User: The target is ferredoxin from Terriglobia: MSAAASRARRPTAKTGASTIHKIELDTPDGRHTIECEDSEFVWNAAARAGLRLPSICHQGRCLTCAAKLLKGEVDQAAAVSYFEADRAAGFTLLCTARPRTDLVIETHQQDAMRKHRQAEGLPAPYA

The starting nanobody binder, numbered sequentially: QVQLQESGGGLVQAGGSLRLSCAASGRTRHIYNMGWYRQAPGKERELVATITNYGGAEYADSVRGRFTIARDNAKNTVYLQMNSLNPEDTAVYYCNAVRYSFRTGEDYNYWGQGTQVTVSS

Co-folded model of the target and the binder:
Amino acid sequence: MSAAASRARRPTAKTGASTIHKIELDTPDGRHTIECEDSEFVWNAAARAGLRLPSICHQGRCLTCAAKLLKGEVDQAAAVSYFEADRAAGFTLLCTARPRTDLVIETHQQDAMRKHRQAEGLPAPYA
Amino acid sequence: QVQLQESGGGLVQAGGSLRLSCAASGRTRHIYNMGWYRQAPGKERELVATITNYGGAEYADSVRGRFTIARDNAKNTVYLQMNSLNPEDTAVYYCNAVRYSFRTGEDYNYWGQGTQVTVSS
């Protein structure tokens, strides 16, 4: 690859740094693929790519950014109100989700997640 | 397990149209992608079109604008409308579904038996 003569690349950015993951977003407006670093929230990466996904609080509390995780793993440690039952049911809060792997996500799941929270006897804000 | 049943193949004149159907049954939870592939004699199986649960579609360049993939979630059925067919579209068409297992962390591909499409000149 003669592109290796280019000096614009950062040859050592990966050590101790983020890994870039491919995120497929299945949305009511269409299928989108974006890149998201493992240190970055999926919602923010989507916004940078020009997608308008639901959000209000950005704290993992209000469920507005709720989605279904169809493939992959996320880190939700930044969420204020995210429970094991949510993970087991396949929900993720995009505003506090950092990808650990490539992901496939079905967006706009606030109503479904709210119903799940109510069925589990867990907080369902804005319900 | 997921079972896929294709139908709608057949013989058609160049310039004609066909509509393929694929009904999914069984453990259809966590299917995140469905689609159509085709295999002509002596060639490798190639992607034709895929569709997501919300209906996001992608197409191979060779069929874009002529083929349309759609799904009916109530019937767990995916359709491929094939218009402006030419002899190079002749192949066995296979329905595909991709299911992810959170238990194993792996994708599982399911395939139908295939349906023959023959386009005569």

Reply: Every structure and binding outcome here comes from computation rather than experiment.

User: Binder Gly56 in CDR2 hydrogen-bonds through its backbone to target Arg31; Arg103 in CDR3 has no steady contact. Do p.Gly56Asn and p.Arg103Asp loosen the binder's hold?

Reply: No, the predicted hold is firmer, so this mutant becomes the working design. Asn56 hydrogen-bonds to target Asp26 and the Thr27 backbone and rests against Gly30. Asp103 makes no steady contact, so Asn56 is the likelier contributor, though neither edit is isolated.

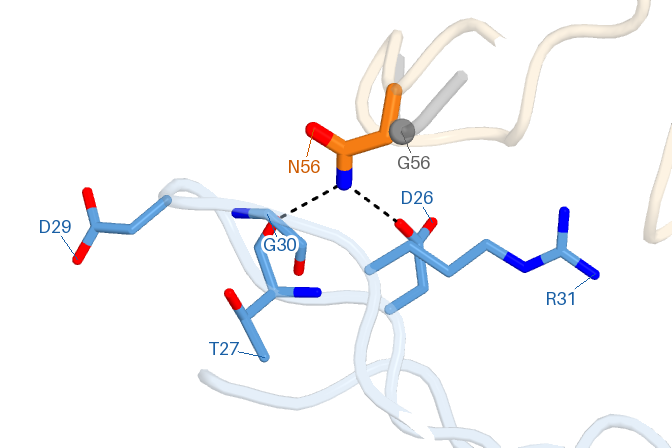
The p.Gly56Asn edit near target Asp26, Thr27 and Gly30, with old in gray, new in orange and target in blue. Each close-up shows one of several predicted models, with close polar atoms joined by dashes; some don't hold up in repeat predictions, and the text doesn't count them.

User: Binder Tyr54 in CDR2 covers target Asp26 to Pro28, Glu106 and Thr107, with several hydrogen bonds; Asn56 bonds to target Asp26 and Thr27. Keep or cut p.Tyr54Leu with p.Asn56Leu?

Reply: Cut; predicted binding worsens sharply. No reliable pose emerges, perhaps because leucine side chains cannot hydrogen-bond.

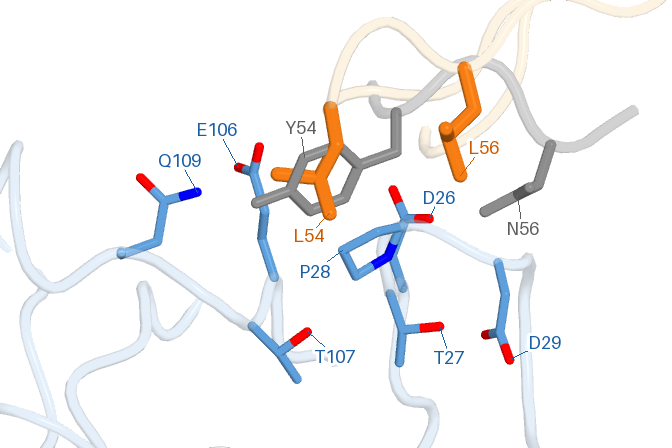
Edits p.Tyr54Leu and p.Asn56Leu near target Asp26, Pro28 and Thr107.

User: Binder Tyr54 bonds to target Gln109 and the Thr107 and His108 backbone; Glu58 in CDR2 salt-bridges target Arg31. Briefly: p.Tyr54Phe plus p.Glu58Leu, and binding?

Reply: Predicted to impair it greatly. Phe54 keeps the packing but loses those hydrogen bonds, and Leu58 only leans on target Arg31. Either the missing hydroxyl or the missing charge could matter.

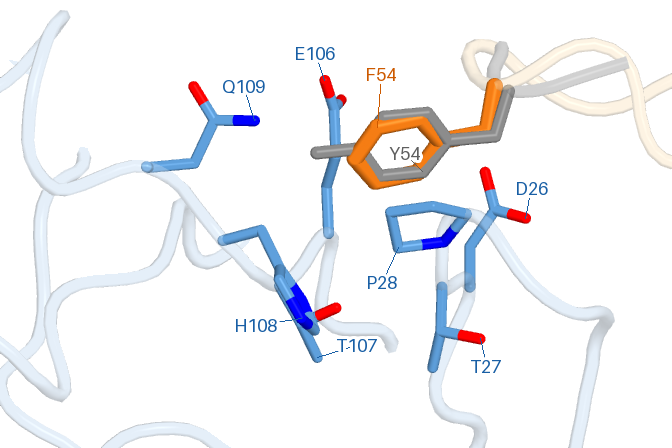
The p.Tyr54Phe edit near target Thr107, His108 and Gln109.

User: Binder Asn56 bonds to target Asp26 and Thr27; Phe102 in CDR3 touches target Leu69 to Lys71. How's binding affected by p.Asn56Arg and p.Phe102Tyr?

Reply: Very negatively, in the prediction. The binder cannot be placed confidently; long arginine may not fit where asparagine does.

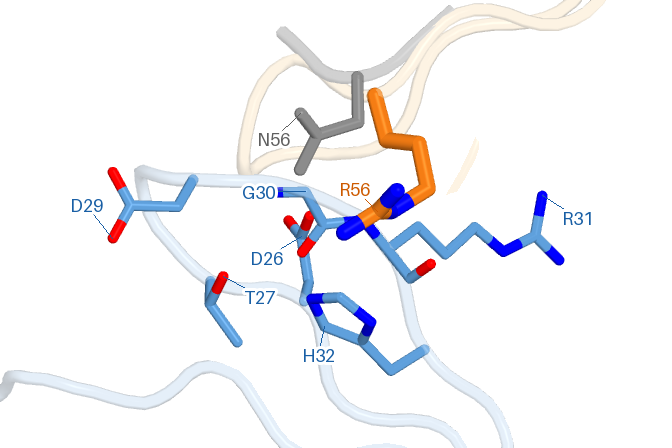
The p.Asn56Arg edit on the earlier pose, near target Asp26 and Arg31.

User: Binder Tyr32 in CDR1 lies against target Leu70, Lys71 and Val104; Thr52 in CDR2 bonds to target Asp26 and packs against it and Arg31. Would one anticipate weaker binding from p.Tyr32Trp with p.Thr52Ser?

Reply: Yes, weaker binding is expected. Trp32 keeps the same partners, and binder Asn33 gains a bond to target Arg31. Ser52 keeps its hydrogen bond but loses its packing, so threonine's methyl may matter.

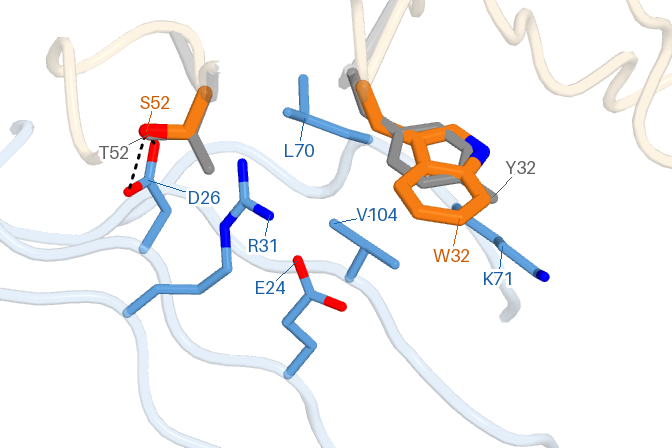
Edits p.Tyr32Trp and p.Thr52Ser near target Leu70 and Asp26.

User: Binder Tyr54 spans the target's Pro28 and Thr107 loops; Tyr100 in CDR3 touches target Lys71 and Gly72. Is the p.Tyr54Trp, p.Tyr100Trp mutant a poorer binder than the working design?

Reply: No, it is a better predicted binder, and both edits carry forward. The pose shifts: Trp54 packs against target His108 while still bonding to the Thr107 backbone, Trp100 adds target Leu70, and binder Asn53 meets target Glu106. Larger rings that still donate hydrogen bonds may fit better.

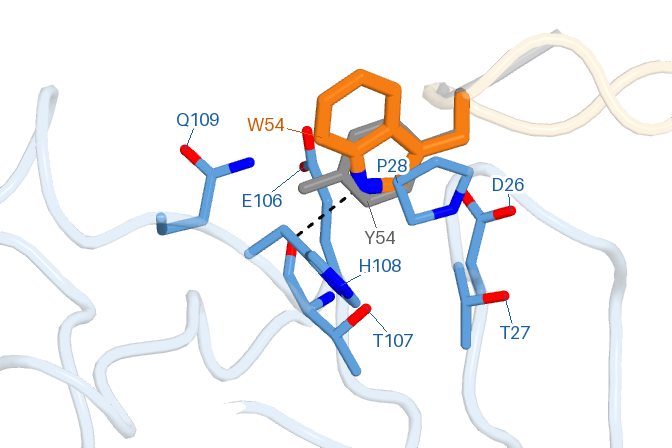
The p.Tyr54Trp edit near target Pro28, Thr107 and His108.

User: Binder Tyr32 covers target Leu70, Lys71 and Val104; Asn56 bonds to target Asp26 and Thr27. Do p.Tyr32Gly and p.Asn56Ser reduce the hold?

Reply: Yes, the modelled hold is greatly reduced, with no dependable pose. Glycine removes the ring, and serine may be too short to bridge asparagine's partners.

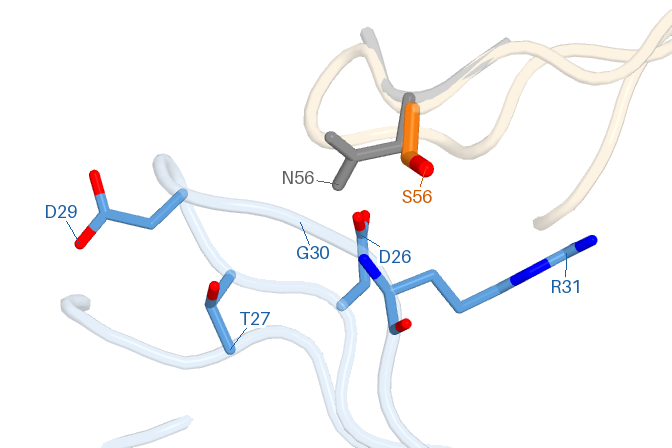
The p.Asn56Ser edit on the earlier pose, near target Asp26 and Thr27.

User: Binder Arg99 in CDR3 has no steady contact; Phe102 touches target Leu69 and Leu70. Your call on p.Arg99Gln with p.Phe102Tyr: keep, cut or indifferent?

Reply: Keep; predicted binding improves, making this the working design. Tyr102 lies along target Lys71 to Glu73 and bonds to the Gly72 backbone, while Trp100 loses target Leu70 and Gly72. With Gln99 making no steady contact, the new bond plausibly helps. This also points toward Arg56 as the earlier problem alongside Tyr102.

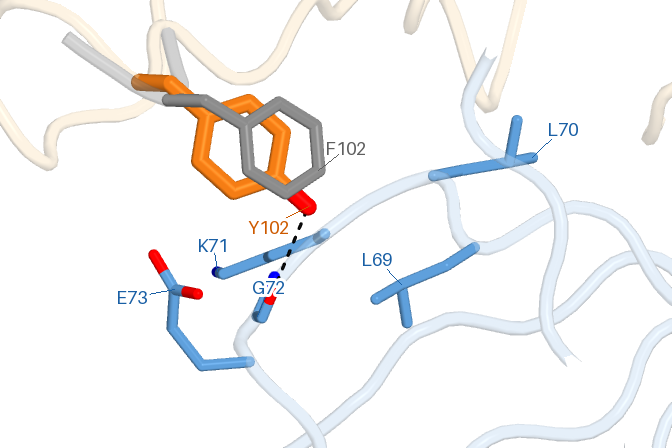
The p.Phe102Tyr edit near target Lys71, Gly72 and Glu73.

User: Binder Tyr102 holds that loop; Asp107 in CDR3 salt-bridges target Lys71. Briefly: p.Tyr102Arg plus p.Asp107Glu, and binding?

Reply: Predicted to impair it. Glu107 keeps the bridge and Trp100 regains target Gly72, but Arg102 bonds to the target's Leu69 backbone instead. Losing the ring's packing is the likely cost.

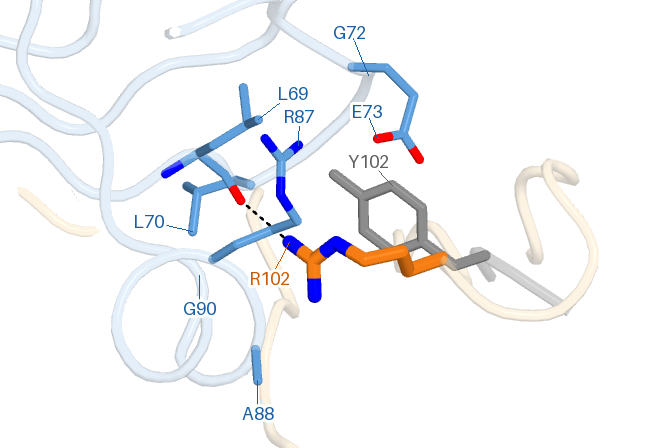
The p.Tyr102Arg edit near target Leu69 and Gly72.

User: Binder Asn53 in CDR2 bonds to target Asp26 and Glu106; Trp100 rests on target Lys71. How's binding affected by p.Asn53Glu and p.Trp100Glu?

Reply: The computed effect is strongly negative, and the pose is uncertain. Glu53 may repel the acidic target residues, while position 100 loses its broad ring.

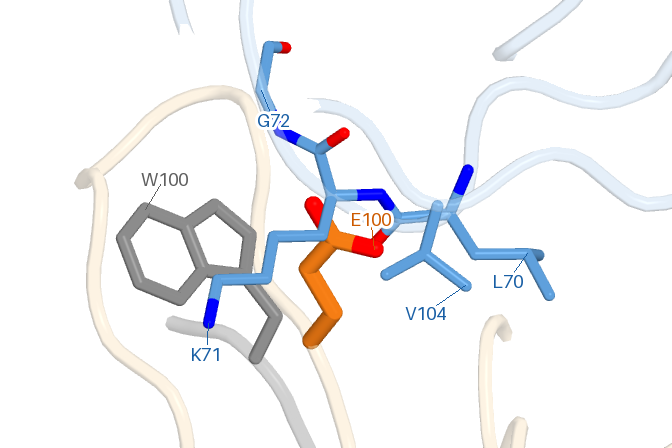
The p.Trp100Glu edit on the earlier pose, near target Lys71.

User: Binder Arg29 in CDR1 bonds to the target's Ala88 backbone and touches Ala89; Glu58 only grazes target Arg31. Would one anticipate weaker binding from p.Arg29Asn with p.Glu58Asp?

Reply: No, comparable binding is expected, and the working design stays. Asn29 loses those contacts while Asp58 salt-bridges target Arg31. The changes may cancel, or both may matter little.

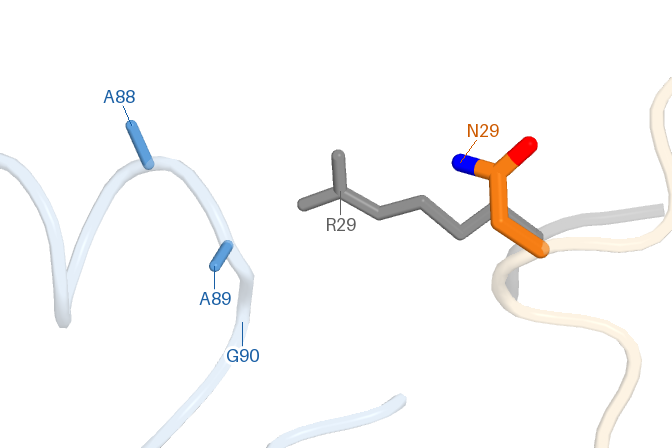
The p.Arg29Asn edit near target Ala88 and Ala89.

User: Binder Tyr32 covers target Leu70, Lys71 and Val104; Asn56 now bonds to target Asp26, Thr27 and Gly30. Is the p.Tyr32Asn, p.Asn56Lys mutant a poorer binder?

Reply: Yes, far poorer by prediction, with no trustworthy pose. Asn32 offers less packing surface, and lysine probably cannot reproduce the bonds of an amide that both donates and accepts.

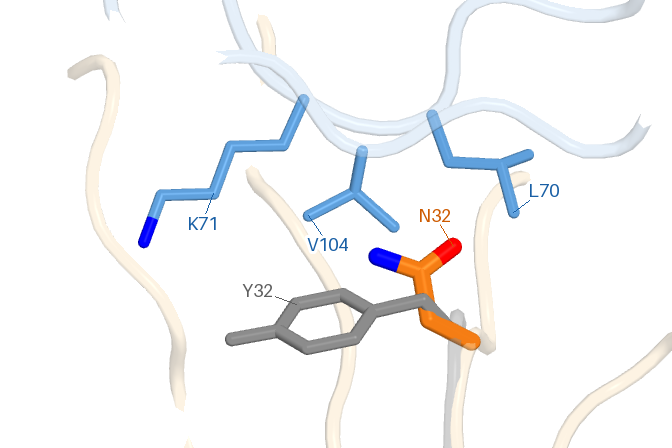
The p.Tyr32Asn edit on the earlier pose, near target Leu70 and Val104.

User: Binder Asn53 bonds to target Asp26 and Glu106; Trp54 bonds to target Asp26 and Thr107 and touches His108. Do p.Asn53Lys and p.Trp54Met weaken the hold?

Reply: Yes, the predicted hold is much weaker. Lys53 trades its bonds for contact with target Leu70, and Met54 loses target Thr107 and His108 while touching Glu106. Contacts elsewhere shift too, but the lost hydrogen bonds are a likely cause.

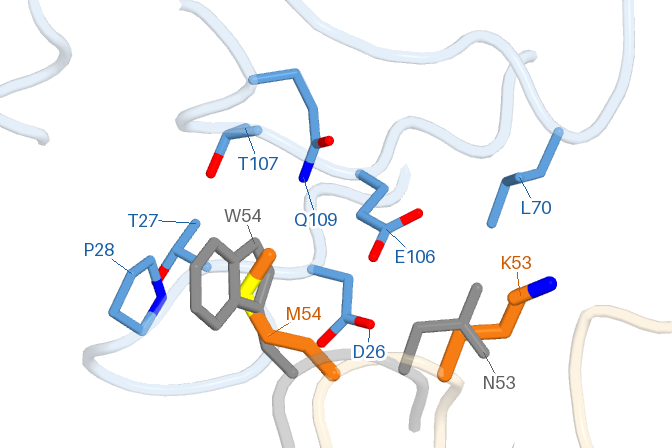
Edits p.Asn53Lys and p.Trp54Met near target Asp26, Leu70 and Glu106.

User: Binder Asn56 bonds to target Asp26, Thr27 and Gly30, and Tyr102 to target Gly72. Keep or cut p.Asn56Tyr with p.Tyr102Phe?

Reply: Cut; modelled binding worsens greatly. Tyr56 merely rests on target Arg31, and Phe102 hardly reaches target Gly72. Both positions lose their hydrogen bonds, which probably explains the drop.

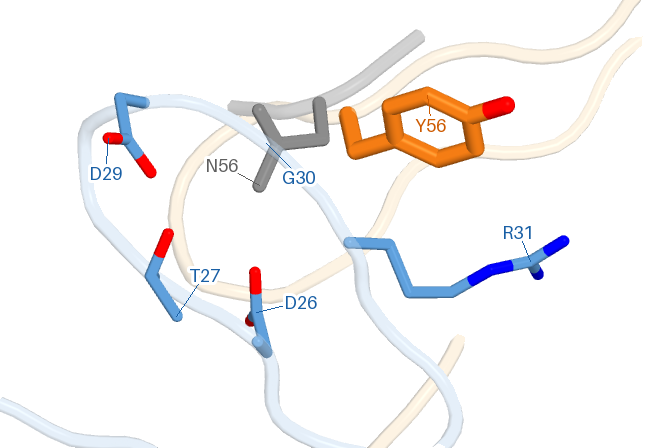
The p.Asn56Tyr edit near target Asp26, Gly30 and Arg31.

User: Binder Tyr32 sits on the target's Leu70 patch; Thr52 bonds to target Asp26. Briefly: p.Tyr32Ser plus p.Thr52Ile, and binding?

Reply: Expected to impair it severely. No convincing pose appears; serine may be too small for the patch, and isoleucine has no hydroxyl to offer the aspartate.

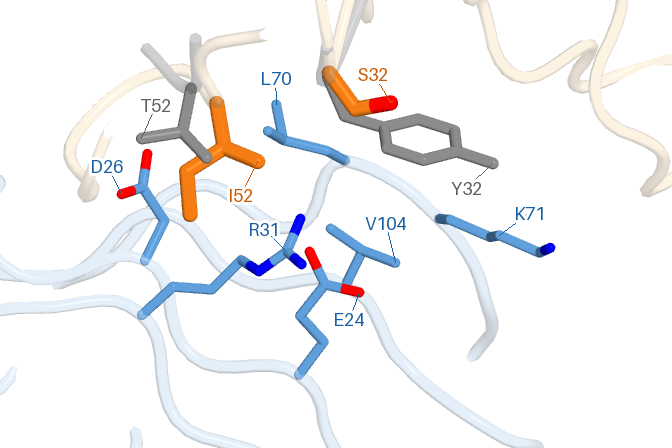
Edits p.Tyr32Ser and p.Thr52Ile on the earlier pose, near target Leu70 and Asp26.

User: Binder Trp54 covers target Asp26 to Pro28 and His108; Asn56 bonds to target Asp26, Thr27 and Gly30. How's binding affected by p.Trp54Val and p.Asn56His?

Reply: Very negatively, as modelled, leaving the pose unresolved. Valine probably cannot span both loops, and histidine may misplace its polar atoms.

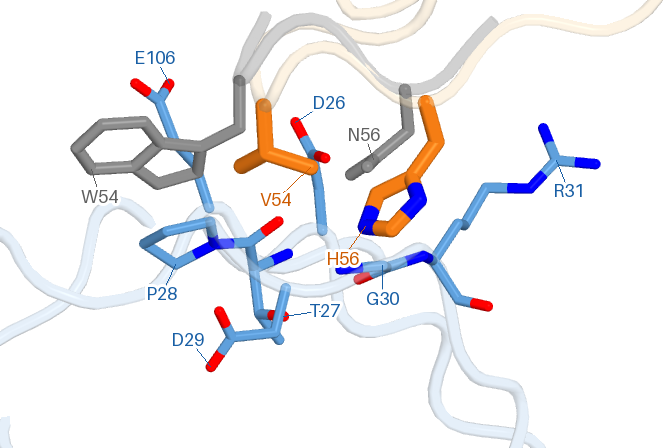
Edits p.Trp54Val and p.Asn56His on the earlier pose, near target Pro28 and Gly30.

User: Binder Thr52 and Asn56 both bond to target Asp26. Would one anticipate weaker binding from p.Thr52Asn with p.Asn56Leu?

Reply: Yes, far weaker binding is expected. There is no reliable pose to inspect, but disrupted bonding around that aspartate is plausible.

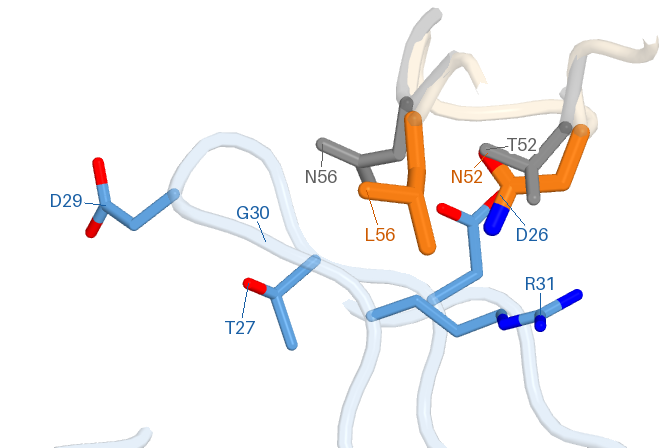
Edits p.Thr52Asn and p.Asn56Leu on the earlier pose, near target Asp26.

User: Binder Trp100 lies against target Lys71, which binder Asp107 salt-bridges. Is the p.Trp100Met, p.Asp107Ala mutant a poorer binder?

Reply: Yes, a much poorer predicted binder, with no settled placement. Removing ring and charge together probably releases the lysine.

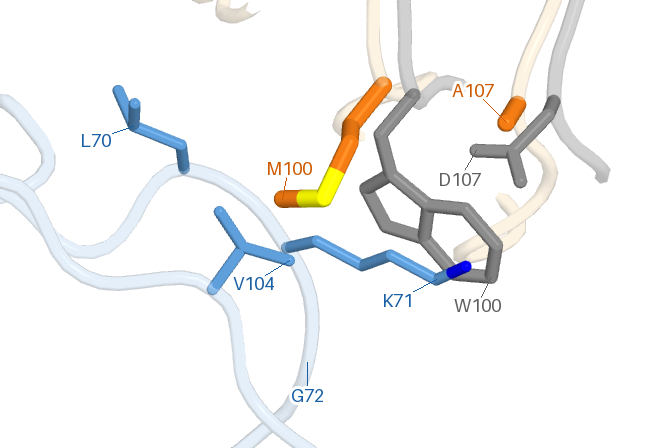
Edits p.Trp100Met and p.Asp107Ala on the earlier pose, near target Lys71.

User: Which design is best overall?

Reply: The working design carrying p.Tyr54Trp, p.Gly56Asn, p.Arg99Gln, p.Tyr100Trp, p.Phe102Tyr and p.Arg103Asp. Its interface is confidently modelled, and its predicted binding is far better than the start's.

Its sequence: QVQLQESGGGLVQAGGSLRLSCAASGRTRHIYNMGWYRQAPGKERELVATITNWGNAEYADSVRGRFTIARDNAKNTVYLQMNSLNPEDTAVYYCNAVQWSYDTGEDYNYWGQGTQVTVSS

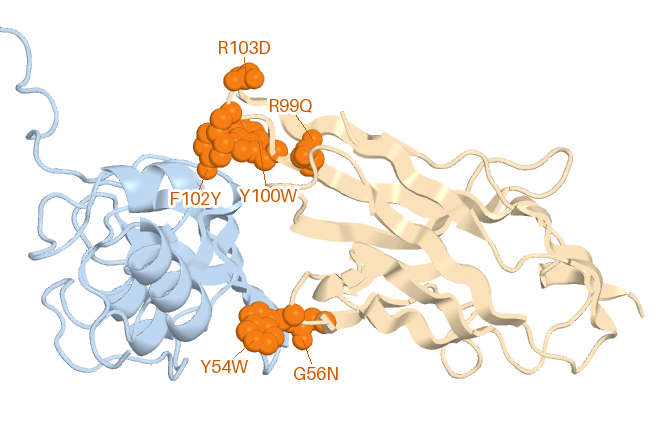
The final complex, with target pale blue, binder pale orange and changed side chains as orange spheres.

User: What does this target want from a binder?

Reply: The predictions favor two anchors, though paired edits leave individual roles inferred. Around target Asp26, CDR2 supplies compact polar side chains: Thr52 and Asn56 bond to the aspartate, and Asn53 reaches target Glu106. Binder position 54 suits an aromatic that can bond to the target's Thr107 backbone, tryptophan in the best design.

Around target Lys71, they favor aromatic rings at binder positions 32 and 100, an acid at 107, and Tyr102 bonding to the target's Gly72 backbone. Binder positions 29 and 58 look less decisive.

They disfavor shrinking those rings, charging position 53, replacing Thr52, or exchanging Asn56 for bulky, greasy or positive side chains.